Designing a minibinder against a CGNR zinc finger protein

Target, a zinc finger CGNR domain-containing protein from the Terrabacteria group: MLSGMEEAKPRTPAPGRLGLLQEFVNTVDLPDGDDALATAAAATRWLTDHRTVLTHPLTEKERKRLVDIREDLRTVLMAHAGAHVGSDVTASLTRQLNGAALRPVISERGASLVGASTGVPALLSSLAAAIVEATVAGTWQRLKVCRDDTCRWAFYDASKNGRGAWCSMRSCGSRHKARTYRQRRRELLSSSV

Starting binder, 63 residues: SKKEAIEKAVDALFKILDVLFERGIELQDIINADPDNEEANDEFDEVMDAIDAVEDAIDELLQ

Co-folded model of the target and the binder:
Amino acid sequence: MLSGMEEAKPRTPAPGRLGLLQEFVNTVDLPDGDDALATAAAATRWLTDHRTVLTHPLTEKERKRLVDIREDLRTVLMAHAGAHVGSDVTASLTRQLNGAALRPVISERGASLVGASTGVPALLSSLAAAIVEATVAGTWQRLKVCRDDTCRWAFYDASKNGRGAWCSMRSCGSRHKARTYRQRRRELLSSSV
Amino acid sequence: SKKEAIEKAVDALFKILDVLFERGIELQDIINADPDNEEANDEFDEVMDAIDAVEDAIDELLQ
Repeated sequence: MLSGMEEAKPRTPAPGRLGLLQEFVNTVDLPDGDDALATAAAATRWLTDHRTVLTHPLTEKERKRLVDIREDLRTVLMAHAGAHVGSDVTASLTRQLNGAALRPVISERGASLVGASTGVPALLSSLAAAIVEATVAGTWQRLKVCRDDTCRWAFYDASKNGRGAWCSMRSCGSRHKARTYRQRRRELLSSSV
Repeated sequence: SKKEAIEKAVDALFKILDVLFERGIELQDIINADPDNEEANDEFDEVMDAIDAVEDAIDELLQ
């Protein structure tokens, strides 16, 4: 058997509803260019596969809105790995998710956050609730994107002190090390001092 | 020469990085399977600190 495929990226699922947000960000695989949100039809399928009740297929405007939110989320997840994120990105996310209108639903086990029940608003409500719940649980900062800029896969850093930097040290960490070696060698060869 | 000495030191530091990354790979697998493993987490912190320190040393040598 001939195999030239890399191993599938490790997927440590984020806990609770943060897992949905992780999967939403990972609808695009940057190395391959595969994007589950590439068309309105594909995005419609993704939402139904992820238990969002739809009253209509997504419009192109709705699809573009989801892509914008996805990439804003990816930018915030880069900040969890140490990058700076501008206030314009977080303000944009706040505006885009503002219509979530989250409210508590009380039961004997505790409370949950609910919002819209159908369509794109339902997905956005689930994403907003996931962020709030993860923030309270202390898990929000553990959802990161891979430090390797050719990867940027969203992964959950299960390490106790949040030291994970790559979705896979074996593949992406090793690539970083090799690239750093070549870059530092070039700097040495070009330095006069 | 100074350039040759620095080149040898940088090469040696990258060999140390190889060892550290190999252990980090093992620890990441352990932690992903059992996030509550305290010993693995403590060692992962130390390995990542060491990686940072070695990379800093390389950068310093090349200033």

The site is a helical stretch of the target, from about Met169 to Leu189, and the loops before it, which carry Lys160, Asn161, Arg163 and Trp166. The binder presents two helices. Its Phe14, Phe21, Phe44, Met48 and Leu62 make nonpolar contacts, while its acidic residues pair with the target's lysines and arginines. Below, residues numbered up to 63 are the binder's and higher numbers are the target's.

All structures and binding effects here are computed predictions and should not be taken for experimental results. Each variant is compared with the parent sequence, meaning the best design up to that point.

1. The p.Ile25Met, p.Asp52Gly variant is predicted to be a weaker binder than the parent sequence, which is kept. On helix 1, Met25 lies against target Met169 and Arg170 just as isoleucine does. On helix 2, Gly52 gives up the salt bridge to Arg163. That lost charge pair, along with glycine's low helix propensity, is the likelier cause, though the changes are not tested separately.

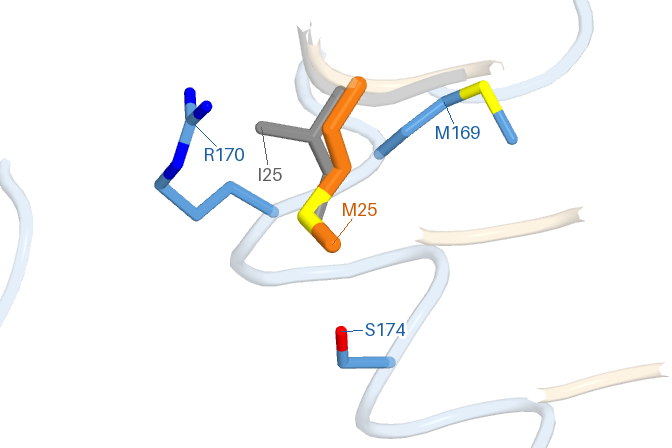
The p.Ile25Met change beside target Met169, Arg170 and Ser174, with the old side chain gray, the new one orange and target residues blue. Throughout, dashed lines are the polar contacts of just the one model drawn; the text follows the consensus of the predictions, so the two can differ.

2. Together, p.Lys3Leu and p.Gln28Leu are expected to leave binding as it is, and neither is adopted. Leu3 trades a hydrogen bond to the Leu189 backbone for contact with Ser192. Leu28 still touches Met169 but cannot repeat glutamine's hydrogen bonds to the Trp166 and Met169 backbone. These bonds seem dispensable, or else the added nonpolar surface offsets them.

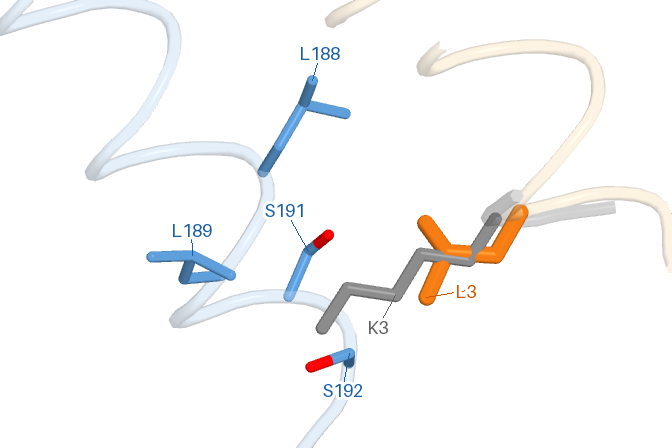
The p.Lys3Leu change near target Leu188, Leu189, Ser191 and Ser192.

3. Against the target, the p.Ile31Val, p.Asp45Ala variant performs better in the model and becomes the parent sequence. Val31 keeps Ser159 but no longer reaches Ala158. Ala45 loses aspartate's hydrogen bonds yet rests against Asn161 and Arg163, and binder Asn41 gains a backbone hydrogen bond to Asn161. Smaller side chains may let the target loop settle closer, outweighing the loss of the Glu7 salt bridge to Arg185.

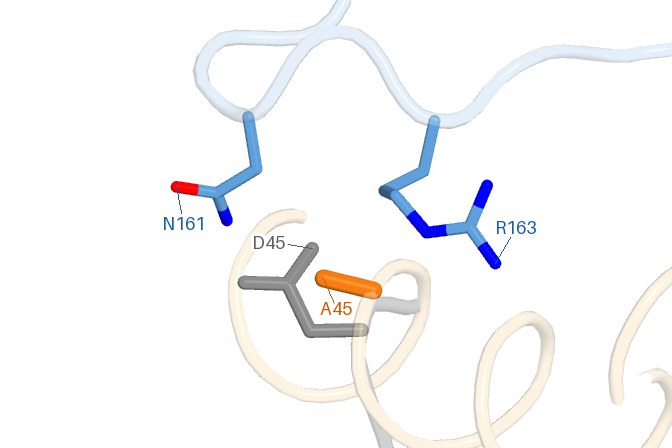
The p.Asp45Ala change beside target Asn161 and Arg163.

4. The predicted outcome for p.Glu38Lys with p.Asp52Glu is a wash, so the parent sequence stands. Lys38 forfeits the salt bridge to target Lys160. Asp52 in the parent sequence pairs with Arg147 and Arg163, whereas Glu52 holds only Arg163. Binder Glu55 takes over Arg147 and Glu7 regains Arg185, so the rearranged charge pairs may roughly balance.

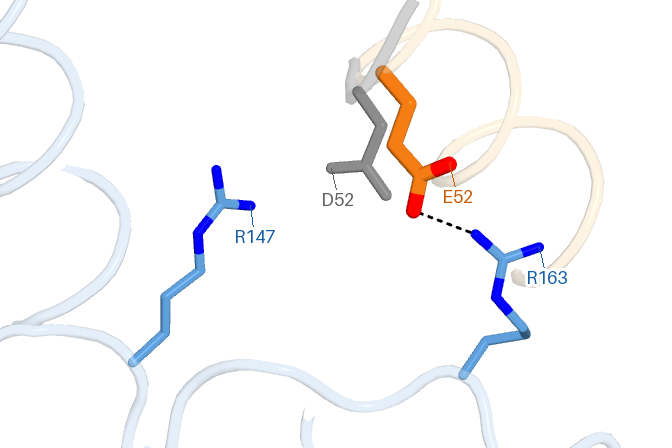
The p.Asp52Glu change with target Arg147 and Arg163.

5. Between the parent sequence and the variant carrying p.Lys3Glu, p.Ile25Tyr, p.Gln28Glu and p.Glu55Arg, the better predicted binder is by far the parent sequence. The variant has no reliable placement on the target, so explanations are tentative. Glu28 cannot donate hydrogen bonds, although leucine was tolerated there, so its charge would be the likelier problem. Tyr25 adds bulk by Met169 and Arg170, and Arg55 replaces the partner of His176 with a positive charge facing a basic surface.

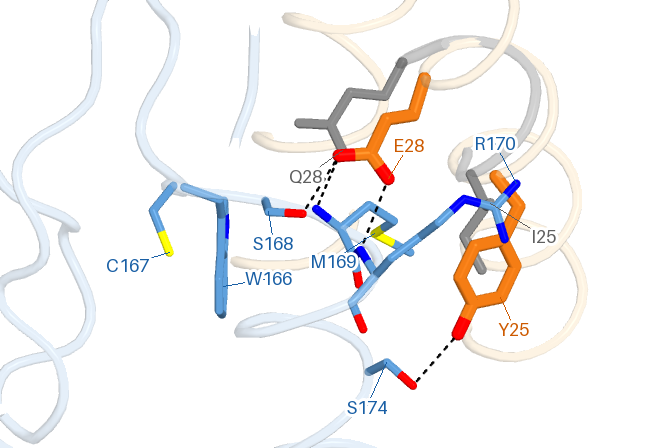
The p.Gln28Glu and p.Ile25Tyr changes near target Trp166, Ser168, Met169 and Arg170.

6. With p.Met48Asp and p.Leu62Arg, binding is likely much looser, and the parent sequence is retained. The model cannot settle on a bound arrangement. In the parent sequence, Met48 sits against Arg163, Trp166 and Met169, and Leu62 against Arg184 and Leu188. Putting a charge into either nonpolar contact could be costly, since charged groups resist giving up their water.

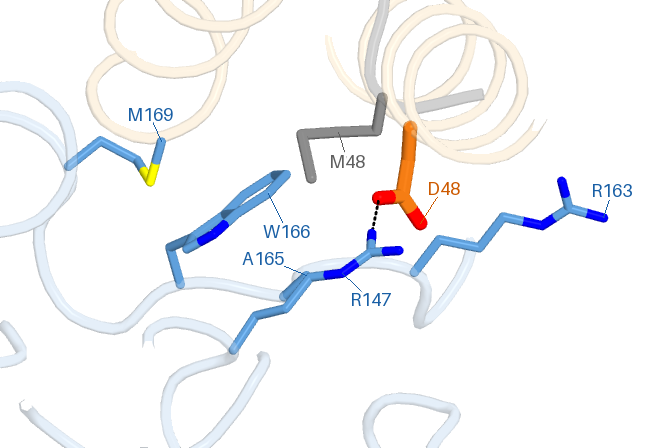
The p.Met48Asp change among target Arg163, Trp166 and Met169.

7. The variant with p.Pro35Trp, p.Glu38Trp, p.Asp49Trp and p.Asp59Tyr is predicted to be a far weaker binder and is set aside. Trp35, in the binder's loop, finds no lasting partner. Trp38 and Trp49 lean on Lys160 and Arg163, and Tyr59 only grazes Arg184, in each case replacing a salt bridge. Binder Val31, Asn41 and Phe44 also lose contacts with the target loop. Aromatic bulk appears a poor substitute for charge pairing here.

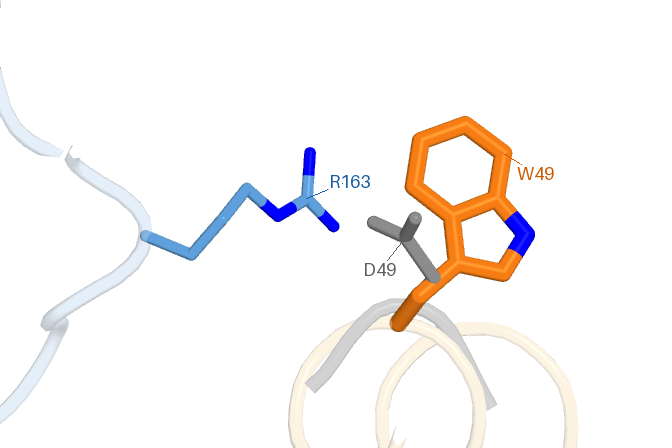
The p.Asp49Trp change beside target Arg163.

8. The changes p.Phe14Arg and p.Glu55Asn are expected to make no real difference to binding and are not carried forward. Phe14 spans Thr180, Tyr181 and Arg184 on the target helix, while Arg14 touches only Tyr181. Asn55 exchanges the hydrogen bond to His176 for hydrogen bonding with Arg184. That may compensate, or arginine's long, flat-ended side chain may partly stand in for the ring.

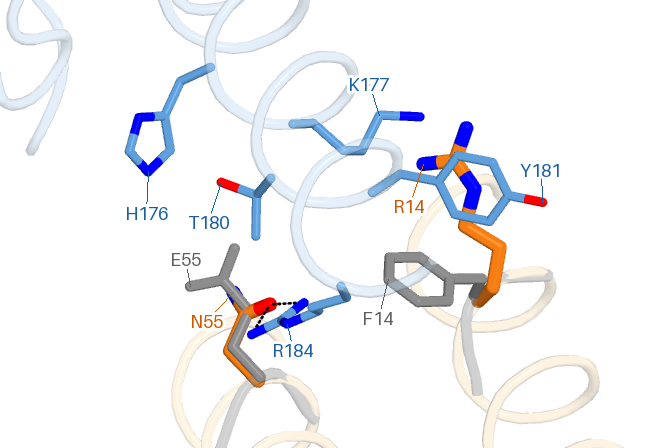
The p.Phe14Arg and p.Glu55Asn changes near target His176, Thr180, Tyr181 and Arg184.

9. The p.Met48Ile, p.Ala50Gly variant is modelled as performing better against the target and takes over as the parent sequence. Ile48 keeps methionine's contacts with Arg163, Trp166 and Met169, though not its backbone hydrogen bond, and position 50 stays clear of the target. Binder Gln28 gains Ser168 while Phe44 loses Met169. A less flexible nonpolar side chain may suit position 48, but the contacts do not clearly explain the gain.

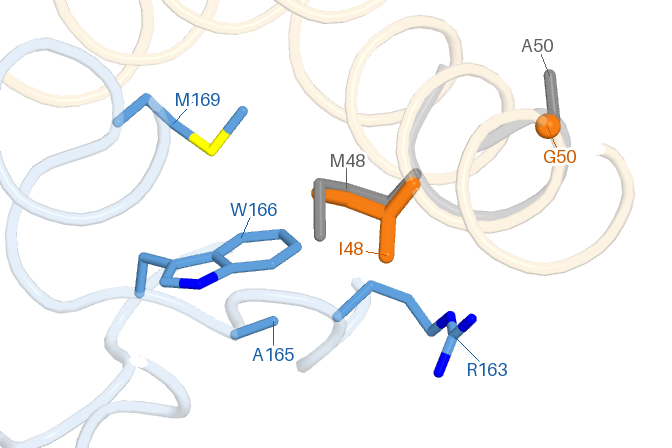
The p.Met48Ile and p.Ala50Gly changes, with target Arg163, Trp166 and Met169.

10. For p.Lys2Arg, p.Glu38Asp, p.Phe44Tyr and p.Val54Ala together, the computed outcome is a gain, and this variant becomes the parent sequence. Glu38 has lost its hold on the target by this stage, and the shorter Asp38 restores the salt bridge to Lys160. Tyr44 lies over Gly164 as phenylalanine does, Arg2 just brushes Val193, and Ala54 makes no contact. The salt bridge is the most visible difference, but no single change can be credited.

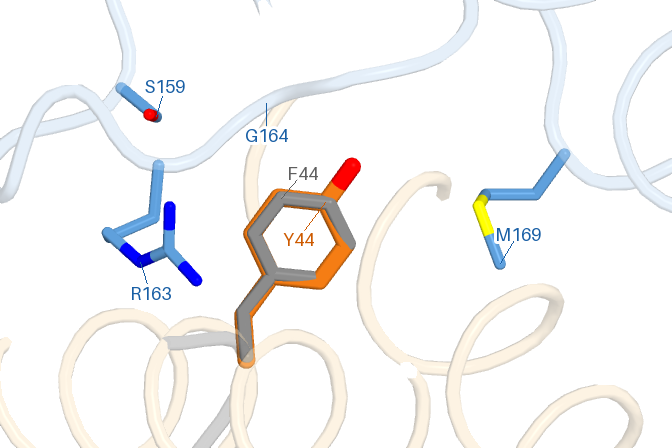
The p.Phe44Tyr change near target Ser159, Arg163, Gly164 and Met169.

11. Of the parent sequence and the p.Ala5Glu, p.Lys15Ala variant, neither is predicted to be the better binder, so the parent sequence stays. Both positions are on helix 1 and out of steady contact with the target before and after. Making the binder more negative away from the interface brings no evident benefit.

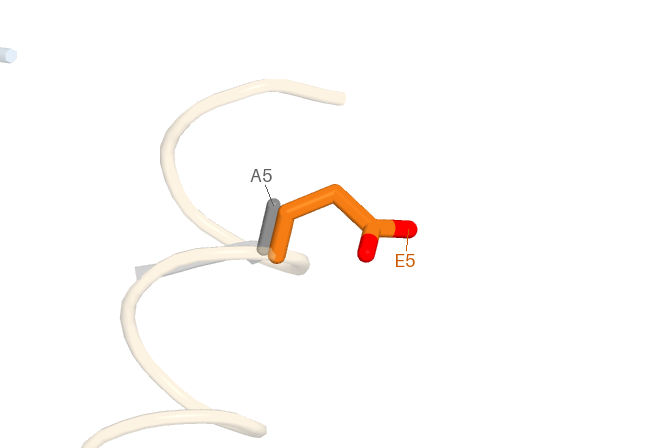
The p.Ala5Glu change, with no target residue near enough to draw.

12. A variant combining p.Phe14Ile and p.Ala45Val likely binds far more loosely and is dropped. Ile14 retains only Tyr181. Val45 still touches Asn161 and Arg163, but binder Asn41 and Asp42 lose their hydrogen bonds to Asn161, and Ile48 loses Trp166. Arg14 shed the same contacts without a net penalty, which points toward valine crowding the target loop, though a poor fit of the branched isoleucine remains possible.

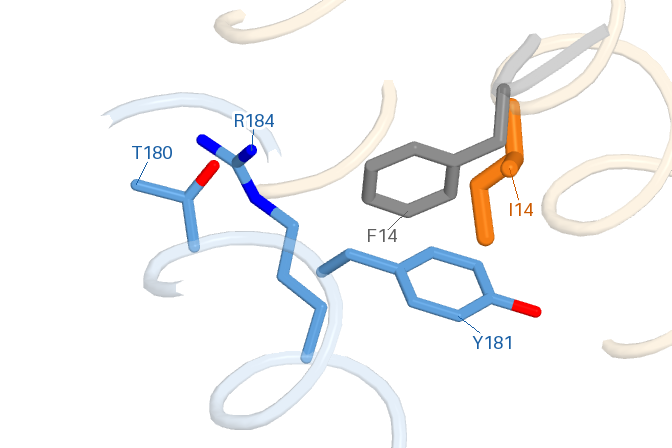
The p.Phe14Ile change beside target Thr180, Tyr181 and Arg184.

13. The p.Phe21Tyr, p.Glu55Met variant is a much weaker binder in the model, leaving the parent sequence in place. Tyr21 keeps phenylalanine's neighbours, Trp166, Met169, Gly173 and Lys177, but binder Ile48 loses Trp166. Met55 swaps the His176 hydrogen bond for contact with Thr180. Asn55 also lacked that bond and was tolerated, so an ill-fitting hydroxyl at 21 or the loss of polarity at 55 is more plausible.

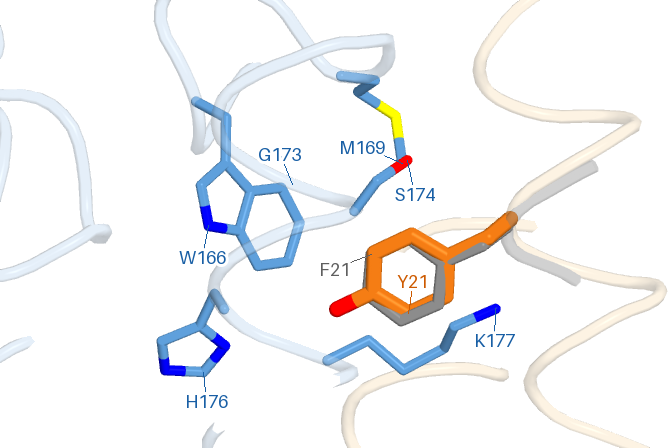
The p.Phe21Tyr change among target Trp166, Met169, Gly173 and Lys177.

14. The combination of p.Asp11Glu, p.Phe21Met, p.Asp29Glu and p.Leu62Met is expected to weaken binding and is not kept. Glu11 hydrogen bonds to Tyr181 instead of pairing with Arg185, and Met21 fails to reach Trp166. Glu29 preserves the salt bridge to Arg170, and Met62 adds Glu187 to leucine's contacts. The changes at 11 and 21 are the likelier sources of the loss.

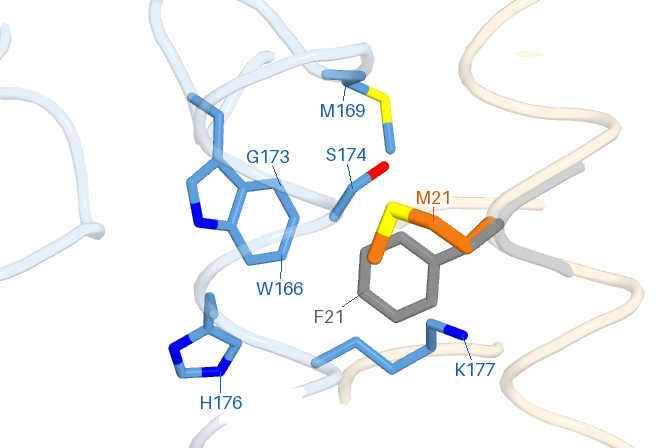
The p.Phe21Met change near target Trp166, Met169, Gly173 and Lys177.

15. Against the target, the p.Asp29Tyr, p.Leu62Gln variant is predicted to perform worse than the parent sequence, which remains. Tyr29 gives up the salt bridge to Arg170 and gains nothing. Gln62 stays against Arg184 and Leu188 and adds a hydrogen bond to the Arg184 backbone, while binder Asp11 loses Arg185. The new bond apparently cannot make up for lost charge pairs and a more polar neighbour for Leu188.

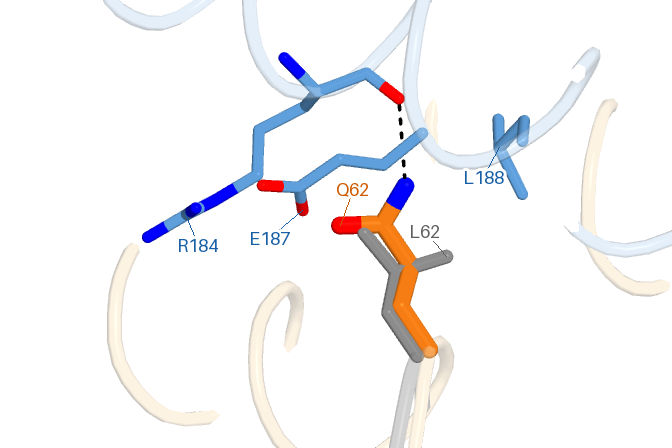
The p.Leu62Gln change beside target Arg184, Glu187 and Leu188.

16. The modelled outcome for p.Lys3Arg, p.Glu7Tyr, p.Phe21Val and p.Asp49Gly is a large loss, and the parent sequence holds. No trustworthy complex emerges. Lys3 is only marginally in contact in the parent sequence, but the other changes remove the acids that pair with Arg185 and Arg163 and shrink the side chain that reaches Trp166 and Gly173. Any of these could contribute.

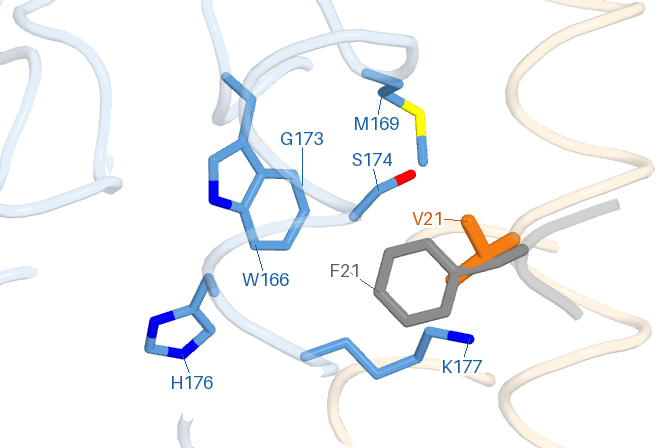
The p.Phe21Val change near target Trp166, Met169, Gly173 and Lys177.

17. Comparing the variant carrying p.Phe21Tyr, p.Gly24Met, p.Tyr44Val and p.Ile48Tyr with the parent sequence, the prediction strongly favors the parent sequence. The variant's position on the target is unresolved. Its changes enlarge positions 21, 24 and 48 around Trp166 and Met169 and remove the ring lying over Gly164. Overcrowding is a reasonable guess.

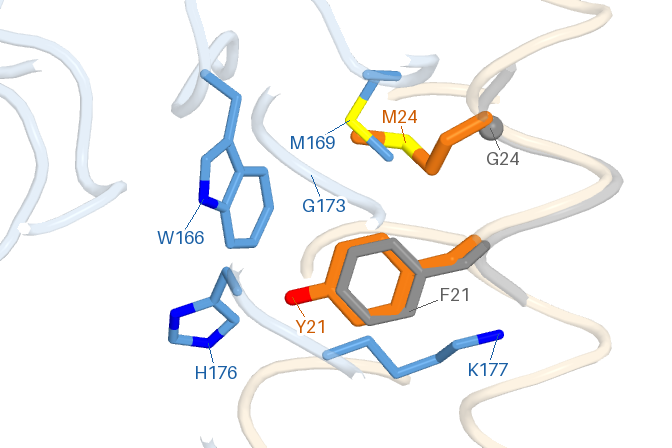
The p.Phe21Tyr and p.Gly24Met changes laid onto the parent sequence's pose, near target Trp166, Met169 and Gly173.

18. With p.Phe14Asp, p.Ile25Lys, p.Asp38Glu and p.Tyr44Leu, predicted binding is far looser, and the variant is discarded. The binder shifts on the target. Asp14 and Glu38 have no stable partners, Lys25 leaves Met169 and Arg170 for Trp166 and a salt bridge to Asp148, and Leu44 moves from Gly164 to Trp166. Binder Glu7 and Asn41 lose contacts too, so the new salt bridge seems to come at the expense of the original fit.

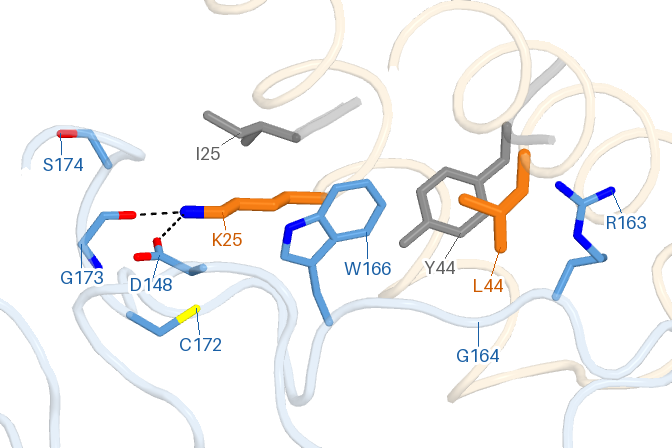
The p.Ile25Lys and p.Tyr44Leu changes near target Asp148, Gly164 and Trp166.

The best design overall is variant 10, which also carries the changes from variants 3 and 9. It is predicted to bind far better than the starting binder, with a confidently modelled interface.

Final binder: SRKEAIEKAVDALFKILDVLFERGIELQDIVNADPDNDEANDEYAEVIDGIDAAEDAIDELLQ

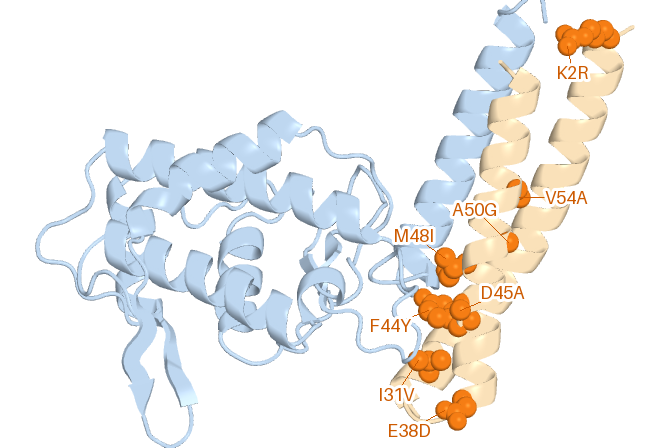
The final complex, with the target pale blue, the binder pale orange and side chains that differ from the start as orange spheres.

The predictions favor a closely fitted nonpolar centre: Phe21 against the target's Trp166, Met169, Gly173 and Lys177, Ile25 by Met169 and Arg170, Ile48 and Ile51 at Trp166, and an aromatic ring at 44 over Gly164. Farther along the target helix, they favor Phe14 at Tyr181, although arginine passes there alongside Asn55, and Leu62 at Arg184 and Leu188. Every variant that replaces Phe21 or Leu62 is predicted to bind worse, though always with other changes present.

Around this centre, the predictions favor acids facing the target's basic residues: Glu7 and Asp11 for Arg185, Asp18 for Lys177, Asp29 for Arg170, Asp38 for Lys160, Asp49 and Asp52 for Arg163, and Asp59 for Arg184. Along the target's Ser159 to Arg163 loop, they favor the compact Val31 and Ala45, with Asn41 and Asp42 hydrogen bonding to Asn161. They weigh against charges at 48 and 62, extra bulk at 21, 45 and 48, and trading paired acids for aromatic residues or glycine.